Reading an antibody interface with a Coriobacteriaceae regulator

An arginine on a target loop meets acidic side chains from both chains of the starting antibody Fv. The target is a Coriobacteriaceae transcriptional regulator, or possibly one domain of it. All structures and binding outcomes here are computed, not measured.

Target: MPIVMRLDRVMADRKMSSLELAEKVGISPVNISRIKTGRLKGIRFSTLTAMCEALHCKPGDIIDYMSDDEYAEAFGAASGAEHDSGSSGRA

Starting design: VH: EVQLVESGGGLVQPGGSLKLSCAASGFTFRDAEVHWVRQASGKGLEWVGRIFLYDNDYATAYAASMRGRLTISRDDSKNTAFLQMNSLKSDDTAMYYCVIEVEDPVYQWGQGTLVTVSS VL: DIVMTQSPLSLSVTPGEPASISCRSSQSLVNQYGYNLLEWYLQKPGQSPQPLIYLASNRASGVPDRFSGSGSGTDFTLKIIRVEAEDAGTYYCMQDLPEPFTFGQGTRLEIK

Predicted starting complex, target first:
Amino acid sequence: MPIVMRLDRVMADRKMSSLELAEKVGISPVNISRIKTGRLKGIRFSTLTAMCEALHCKPGDIIDYMSDDEYAEAFGAASGAEHDSGSSGRA
Amino acid sequence: EVQLVESGGGLVQPGGSLKLSCAASGFTFRDAEVHWVRQASGKGLEWVGRIFLYDNDYATAYAASMRGRLTISRDDSKNTAFLQMNSLKSDDTAMYYCVIEVEDPVYQWGQGTLVTVSS
Amino acid sequence: DIVMTQSPLSLSVTPGEPASISCRSSQSLVNQYGYNLLEWYLQKPGQSPQPLIYLASNRASGVPDRFSGSGSGTDFTLKIIRVEAEDAGTYYCMQDLPEPFTFGQGTRLEIK
């Protein structure tokens, strides 16, 4: 799935722990972990808003796009032209 | 303590229908996606389908071999998921498990409910 | 569909000896975040599968440290340092990267 969330980078820049962010945003630390491992299927705009407020950032600092070329360069495997839209099979 | 309890299995004739239930407790069910997996005697494990949570409009997907014969649903107020099976065939005979991500990213399996399709 | 191939399909081990089980996928299991979406389960006789390893190398809660998972991409290994009688059963690998989720054929571990 080409859309990725760079939440771990923004959290590291702000020295924000998963537990602290979960508390400020009002979601479970499990959902923070799912985002960081690419296993979250989706995110509500209200949750994204709360994250931006807690981290003092813009949505574009968290949400990013990974092209097939970028994936292959990073991990050595082509995604192919037939990857799922939205999210990976159940992440 | 996490508990997943399937029910609704039994003996049914080819062409018949059954509705399986998965009652869950000990975790936040509404935040979990629910999968169904089956295991036929002498065969391996086969993913049957899943239902996402409210945030994904309860979207469903099914294994190609089962498409058109299954409906997966859930009732978050009762912490229960369902698998409606129609037009059952003898090769649908299997133990059916609900499989739920209780702790990220660990899946827990229920004890299973046996479906026997025989004339 | 991603084909998952386990070897050996059957293994008989003396208590206290090591055991090793291989799982190979027909495609890479690395997601866009660099995680390998490969799980290991143990199904003891008469029971449902129980989780052992998630994300290729992390032990599930309550799993003894004699179990370890390793590998990346398409080749994965489950190891038991010193097999105990309670480890008997069938071990399955599963990929959960794309749907449909697919499983290895299983490896039956018997204790001599």

That arginine is Arg39. Antibody residues carry H: or L: for heavy or light chain and are numbered sequentially along each; unprefixed residues are the target's. Each candidate is compared with the parent, the best design so far.

L:Leu97, in CDR-L3, has no steady target contact. How does L:L97N look for binding?

Prediction: Unremarkable, with binding about unchanged. Asparagine finds no partner either, and the parent stays.

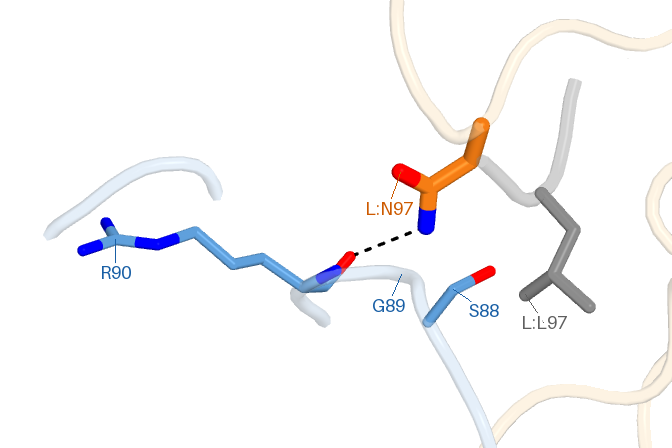
L:L97N with target Ser88, Gly89 and Arg90; in close-ups the old side chain is gray, the new one orange and the target blue. Here and below, any dashes link polar atoms that lie close in one sampled model; the text follows the consensus of the predictions, so the two can differ.

In CDR-L1, L:Val30 touches Phe75 and makes a backbone hydrogen bond to Tyr71, while L:Asn31 bonds to the Thr37 backbone. L:Phe101 has no steady contact. What follows for binding from L:V30L, L:N31L and L:F101L together?

Prediction: Decline. No reliable binding pose emerges. Leucine cannot supply asparagine's side-chain hydrogen bond, a possible cause, though three substitutions share the result.

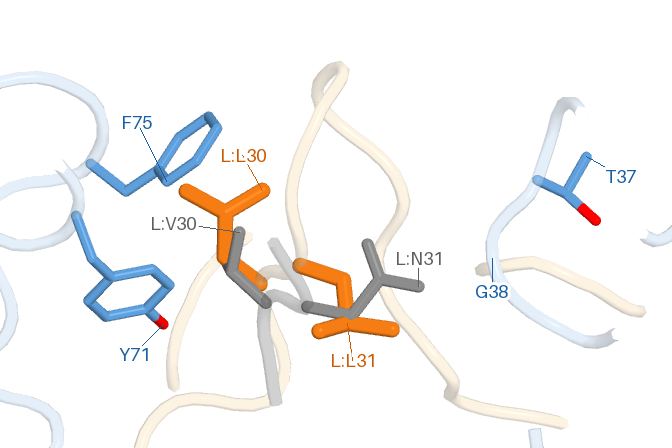
L:V30L and L:N31L, laid onto the parent's pose, with Thr37, Gly38, Tyr71 and Phe75.

L:Gln32 touches Met1, Val4 and Met66 and hydrogen-bonds to the Met1 backbone. Should we expect L:Q32Y to leave binding intact, or change it?

Prediction: Change it, for the better. Tyrosine lies against Met1, Pro2, Met66 and Tyr71 and hydrogen-bonds to Asp68. A ring with a polar tip probably suits this greasy patch with its acidic edge. This candidate becomes the parent.

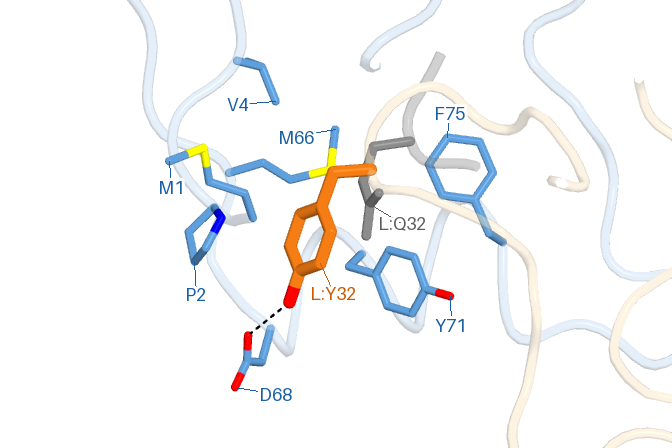
L:Q32Y with Met1, Pro2, Met66, Asp68 and Tyr71.

L:Tyr33 covers Val4, Met5, Thr37 and Gly38 and hydrogen-bonds to the Met5 backbone. Is binding diminished with L:Y33L?

Prediction: Yes, diminished. Leucine retains only Thr37 and Gly38. Its inability to hydrogen-bond to the Met5 strand is a likely cost.

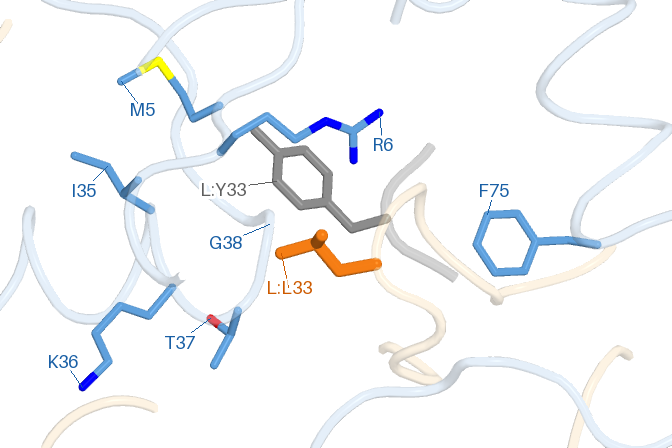
L:Y33L with Met5, Thr37 and Gly38.

H:Pro105, in CDR-H3, rests against Arg39. How does H:P105S look?

Prediction: Promising; binding improves. Serine keeps that contact and hydrogen-bonds to Arg39, while L:Tyr33 gains contact with Lys36. A small polar residue plausibly suits the charged arginine better. The substitution is carried forward.

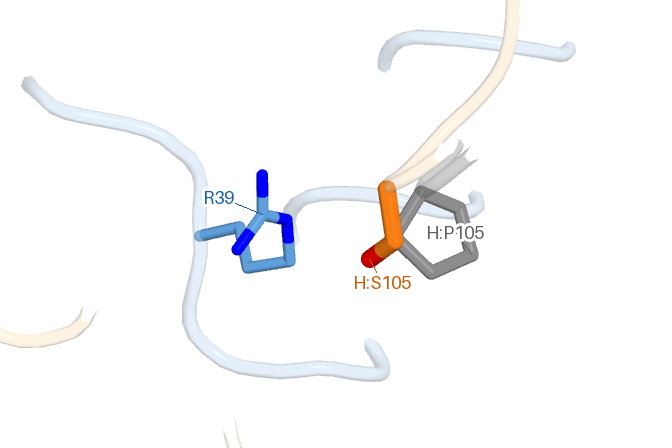
H:P105S with Arg39.

H:Tyr54, in CDR-H2, leans on Arg44, with a backbone hydrogen bond to it. What is the binding consequence of H:Y54Q?

Prediction: None, or nearly so. Glutamine only grazes Arg44, suggesting that the ring contributes little. The parent stays.

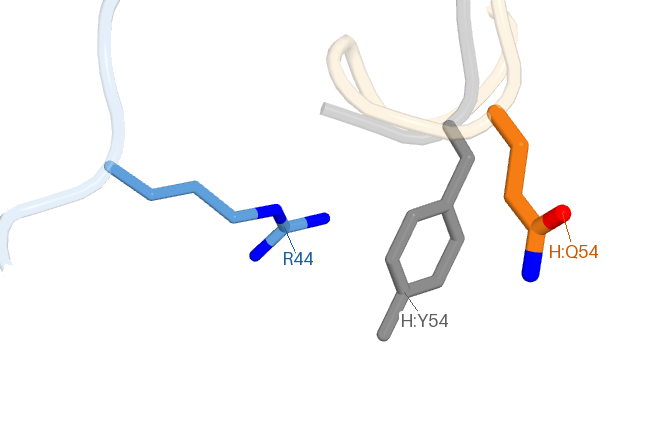
H:Y54Q with Arg44.

L:Asn31 hydrogen-bonds to the Thr37 backbone. Should L:N31F preserve binding, or change it?

Prediction: Change it, much for the worse. The complex can no longer be modelled with confidence. Phenylalanine lacks the bonding amide and may be too bulky here.

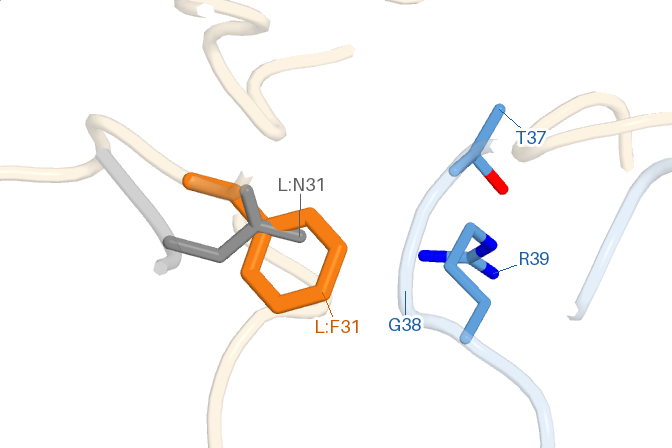
L:N31F, laid onto the parent's pose, with Thr37, Gly38 and Arg39.

H:Glu33 brushes Arg34, Arg39 and Lys41, H:Glu103 brushes Val30, and L:Tyr32 occupies its patch, bonded to Asp68. Do H:E33T, H:E103Y and L:Y32F together diminish binding?

Prediction: Yes, they do. Neither new heavy-chain residue makes steady contact, and H:Asp104 loses its Arg39 salt bridge. Phenylalanine keeps the nonpolar contacts and adds Val4, but cannot bond to Asp68. Either the missing hydroxyl or the removal of acids near a basic surface could be responsible.

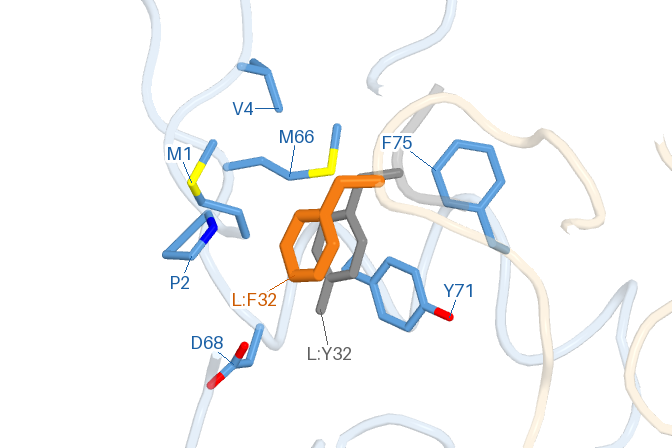
L:Y32F with Met1, Pro2, Val4, Met66, Asp68 and Tyr71.

L:Tyr32 touches Met1, Pro2, Met66 and Tyr71 and bonds to Asp68. How does L:Y32M look?

Prediction: Very poor; binding deteriorates sharply. Methionine reaches the same nonpolar residues, plus Val4, but loses the Asp68 bond. Greasy contact alone seems insufficient without a rigid ring and its hydroxyl.

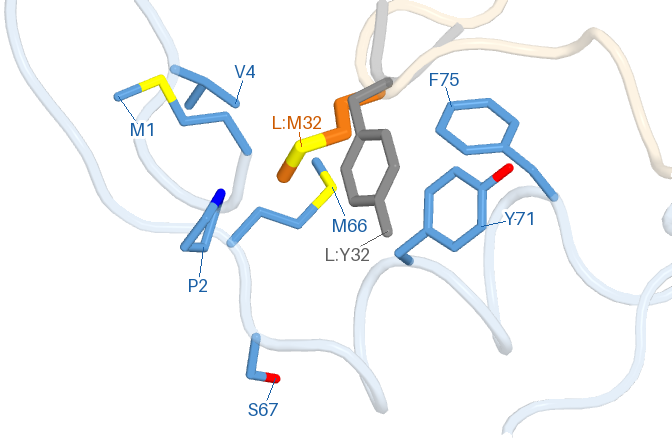
L:Y32M with Met1, Pro2, Val4, Met66 and Tyr71.

H:Phe52 touches Lys41. H:Asp104 contacts Ser33 and Arg34, hydrogen-bonds to Ser33 and Thr37, and forms a salt bridge with Arg39. L:Tyr33 spans Val4, Met5 and Lys36 through Gly38, bonded to the Met5 backbone. What do H:F52Y, H:D104S and L:Y33Q together bring for binding?

Prediction: Improvement. H:Tyr52 still meets Lys41, and H:Ser104 keeps the Thr37 bond while giving up the Ser33 bond and salt bridge. L:Gln33 covers less surface but preserves the Met5 bond that leucine lost, suggesting that this bond matters more than the ring. Elsewhere, H:Glu33 gains a salt bridge to Lys41, L:Asp96 a backbone bond to Arg39, and L:Ser28 contact with Ser79. No single substitution can be credited; all three enter the new parent.

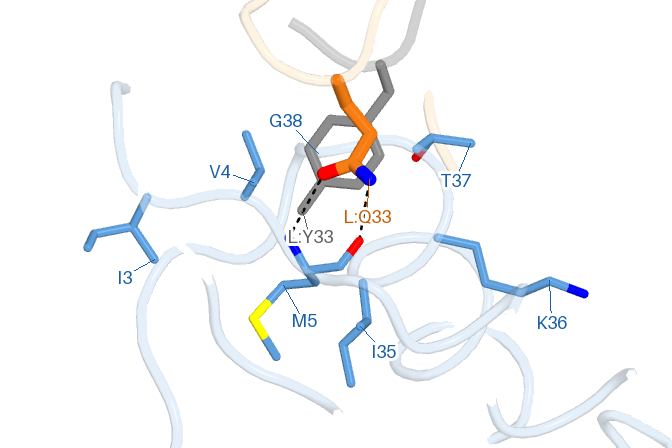
L:Y33Q with Val4, Met5, Thr37 and Gly38.

H:Asn56 skims Lys41 and Gly42, H:Tyr107 hydrogen-bonds to Arg39, and L:Tyr32 holds its patch and Asp68. Should H:N56S, H:Y107Q and L:Y32L together leave binding intact?

Prediction: No, they change it greatly for the worse. No dependable pose is found. Removing two hydrogen-bonding tyrosines may explain this, but the effects cannot be separated.

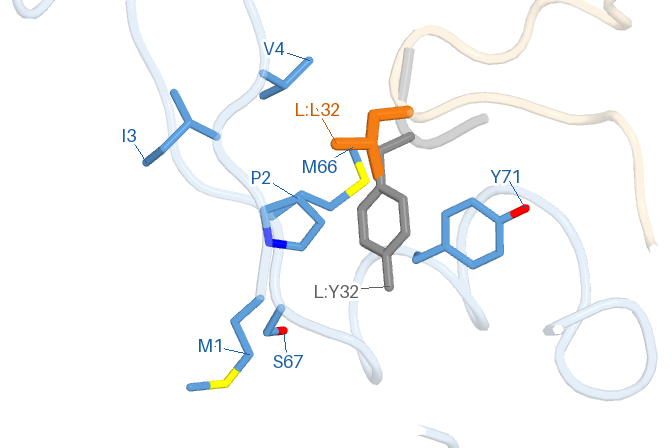
L:Y32L with Met1, Pro2, Met66 and Tyr71.

H:Tyr54 now only grazes Arg44. H:Ser104 touches Ser33 and Arg34 and bonds to Thr37, whose backbone also bonds to L:Asn31. Is binding diminished by H:Y54H, H:S104G and L:N31Q together?

Prediction: Yes, severely, and the antibody's placement becomes uncertain. Glycine has no hydroxyl and glutamine extends the amide's reach, so both links to Thr37 may be disturbed, though neither change is isolated.

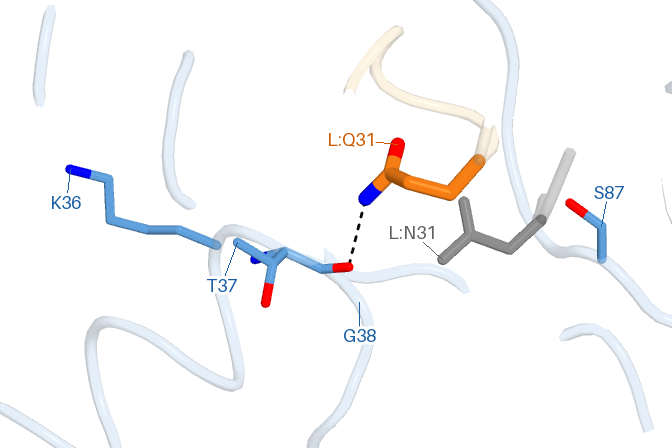
L:N31Q with Lys36, Thr37 and Gly38.

The parent's L:Asn31 still bonds to the Thr37 backbone. How does L:N31K look by itself?

Prediction: Very poor; binding falls away, with no credible pose. Lysine can donate hydrogen bonds, but it is long and brings positive charge toward a basic region. This position appears to need asparagine's compact, neutral amide.

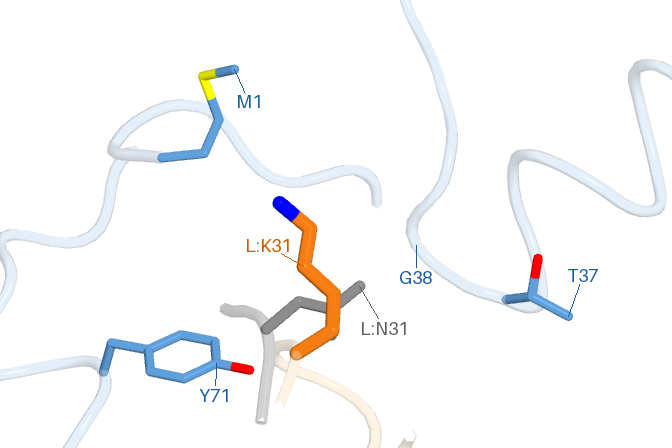
L:N31K with Thr37, Gly38 and Tyr71.

H:Glu103 hydrogen-bonds to Ser33. What verdict describes the effect of H:E103D on binding?

Prediction: Negligible. Aspartate makes the same bond, so either acid seems to serve. The parent stays.

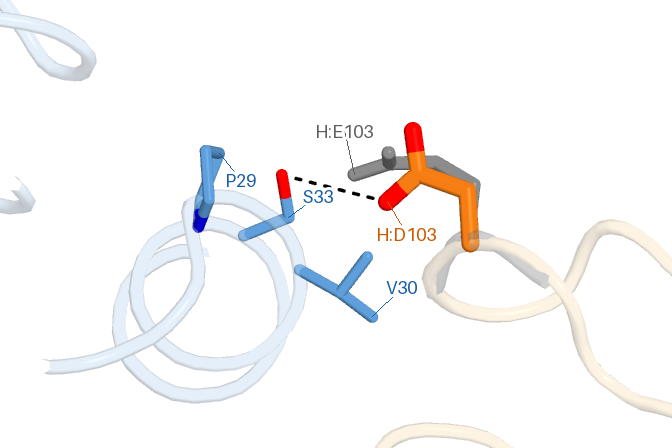
H:E103D with Pro29, Val30 and Ser33.

L:Tyr32 links Asp68 with the patch around Met1, Pro2, Met66 and Tyr71. Should L:Y32N preserve binding, or change it?

Prediction: Change it, for the worse. Asparagine bonds to the Met1 and Ile3 backbones and touches Val4, but apparently this cannot replace the ring's contacts and the Asp68 bond.

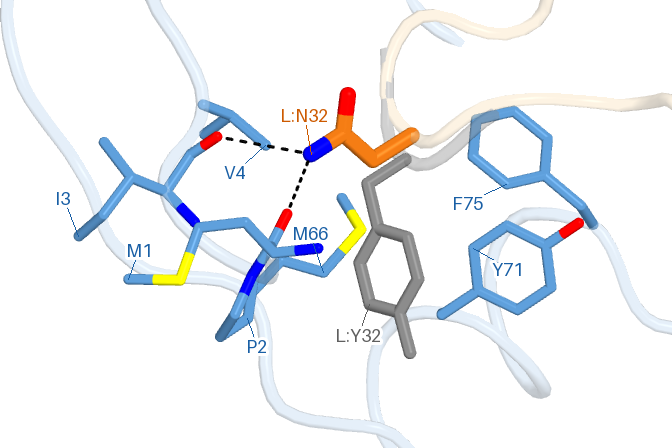
L:Y32N with Met1, Ile3 and Val4.

Starting from the same L:Tyr32 contacts, does L:Y32I diminish binding?

Prediction: Yes, it weakens. Isoleucine touches only Val4 and Met66, and is probably too short to fill the site. H:Ser105 also loses its Arg39 bond, although H:Glu33 gains a salt bridge there.

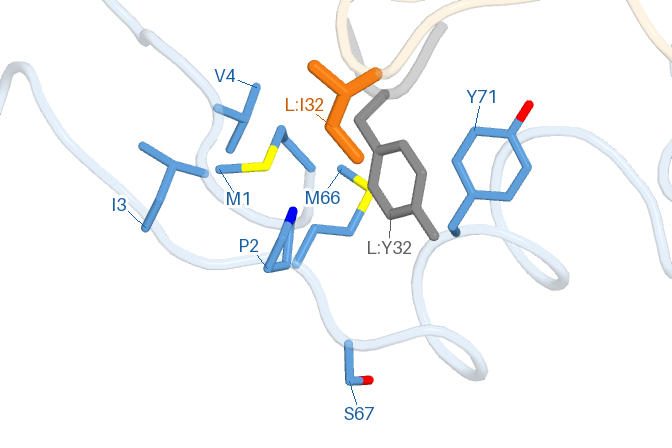
L:Y32I with Met1, Val4, Met66 and Tyr71.

H:Asp55 forms a salt bridge with Arg44, L:Tyr32 fills its patch, and L:Gln33 bonds to Met5 while touching Thr37 and Gly38. How do H:D55L, L:Y32A and L:Q33L look together?

Prediction: Very poor; binding deteriorates greatly. H:Leu55 touches Arg44 without pairing charges, L:Ala32 hardly reaches the patch, and L:Leu33 retains only Gly38. Each gives up a polar interaction, and all may contribute.

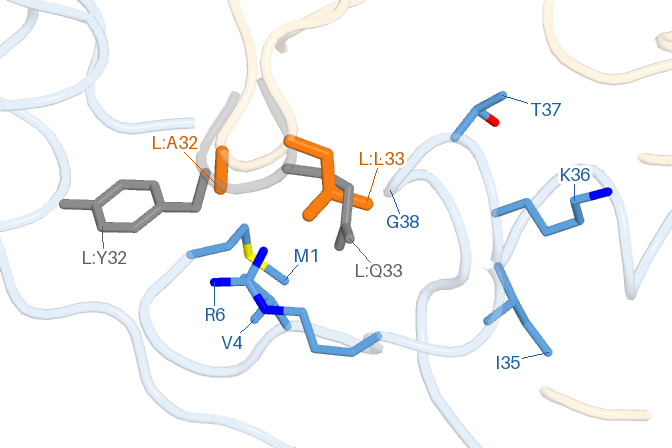
L:Y32A and L:Q33L with Met1, Val4, Thr37 and Gly38.

The best design overall carries H:F52Y, H:D104S, H:P105S, L:Q32Y and L:Y33Q. It is predicted to bind far better than the start, through a confidently modelled interface.

Final design: VH: EVQLVESGGGLVQPGGSLKLSCAASGFTFRDAEVHWVRQASGKGLEWVGRIYLYDNDYATAYAASMRGRLTISRDDSKNTAFLQMNSLKSDDTAMYYCVIEVESSVYQWGQGTLVTVSS VL: DIVMTQSPLSLSVTPGEPASISCRSSQSLVNYQGYNLLEWYLQKPGQSPQPLIYLASNRASGVPDRFSGSGSGTDFTLKIIRVEAEDAGTYYCMQDLPEPFTFGQGTRLEIK

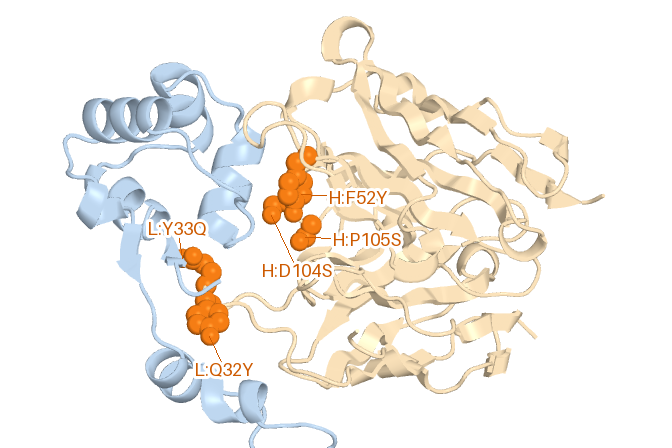
The final complex, target pale blue and binder pale orange, with side chains that differ from the start as orange spheres.

The predictions favor a precisely fitted CDR-L1: asparagine at L:31 for the Thr37 backbone, tyrosine at L:32 for the nonpolar patch and Asp68, and a hydrogen-bonding side chain, glutamine or tyrosine, at L:33 for the Met5 backbone.

For the basic surface, they favor acids and hydroxyls. H:Glu101 pairs with Arg34 and Arg39, L:Asp96 with Arg39, H:Glu33 with Lys41 and H:Asp55 with Arg44, though none is tested alone. H:Ser105 and H:Tyr107 bond to Arg39, and H:Ser104 to Thr37. L:97, H:54 and H:103 tolerate the single substitutions tried.

The changes to avoid, by these predictions, are bulk or positive charge at L:31, replacement of the tyrosine at L:32, and trading hydrogen-bonding side chains in CDR-L1 for purely greasy ones.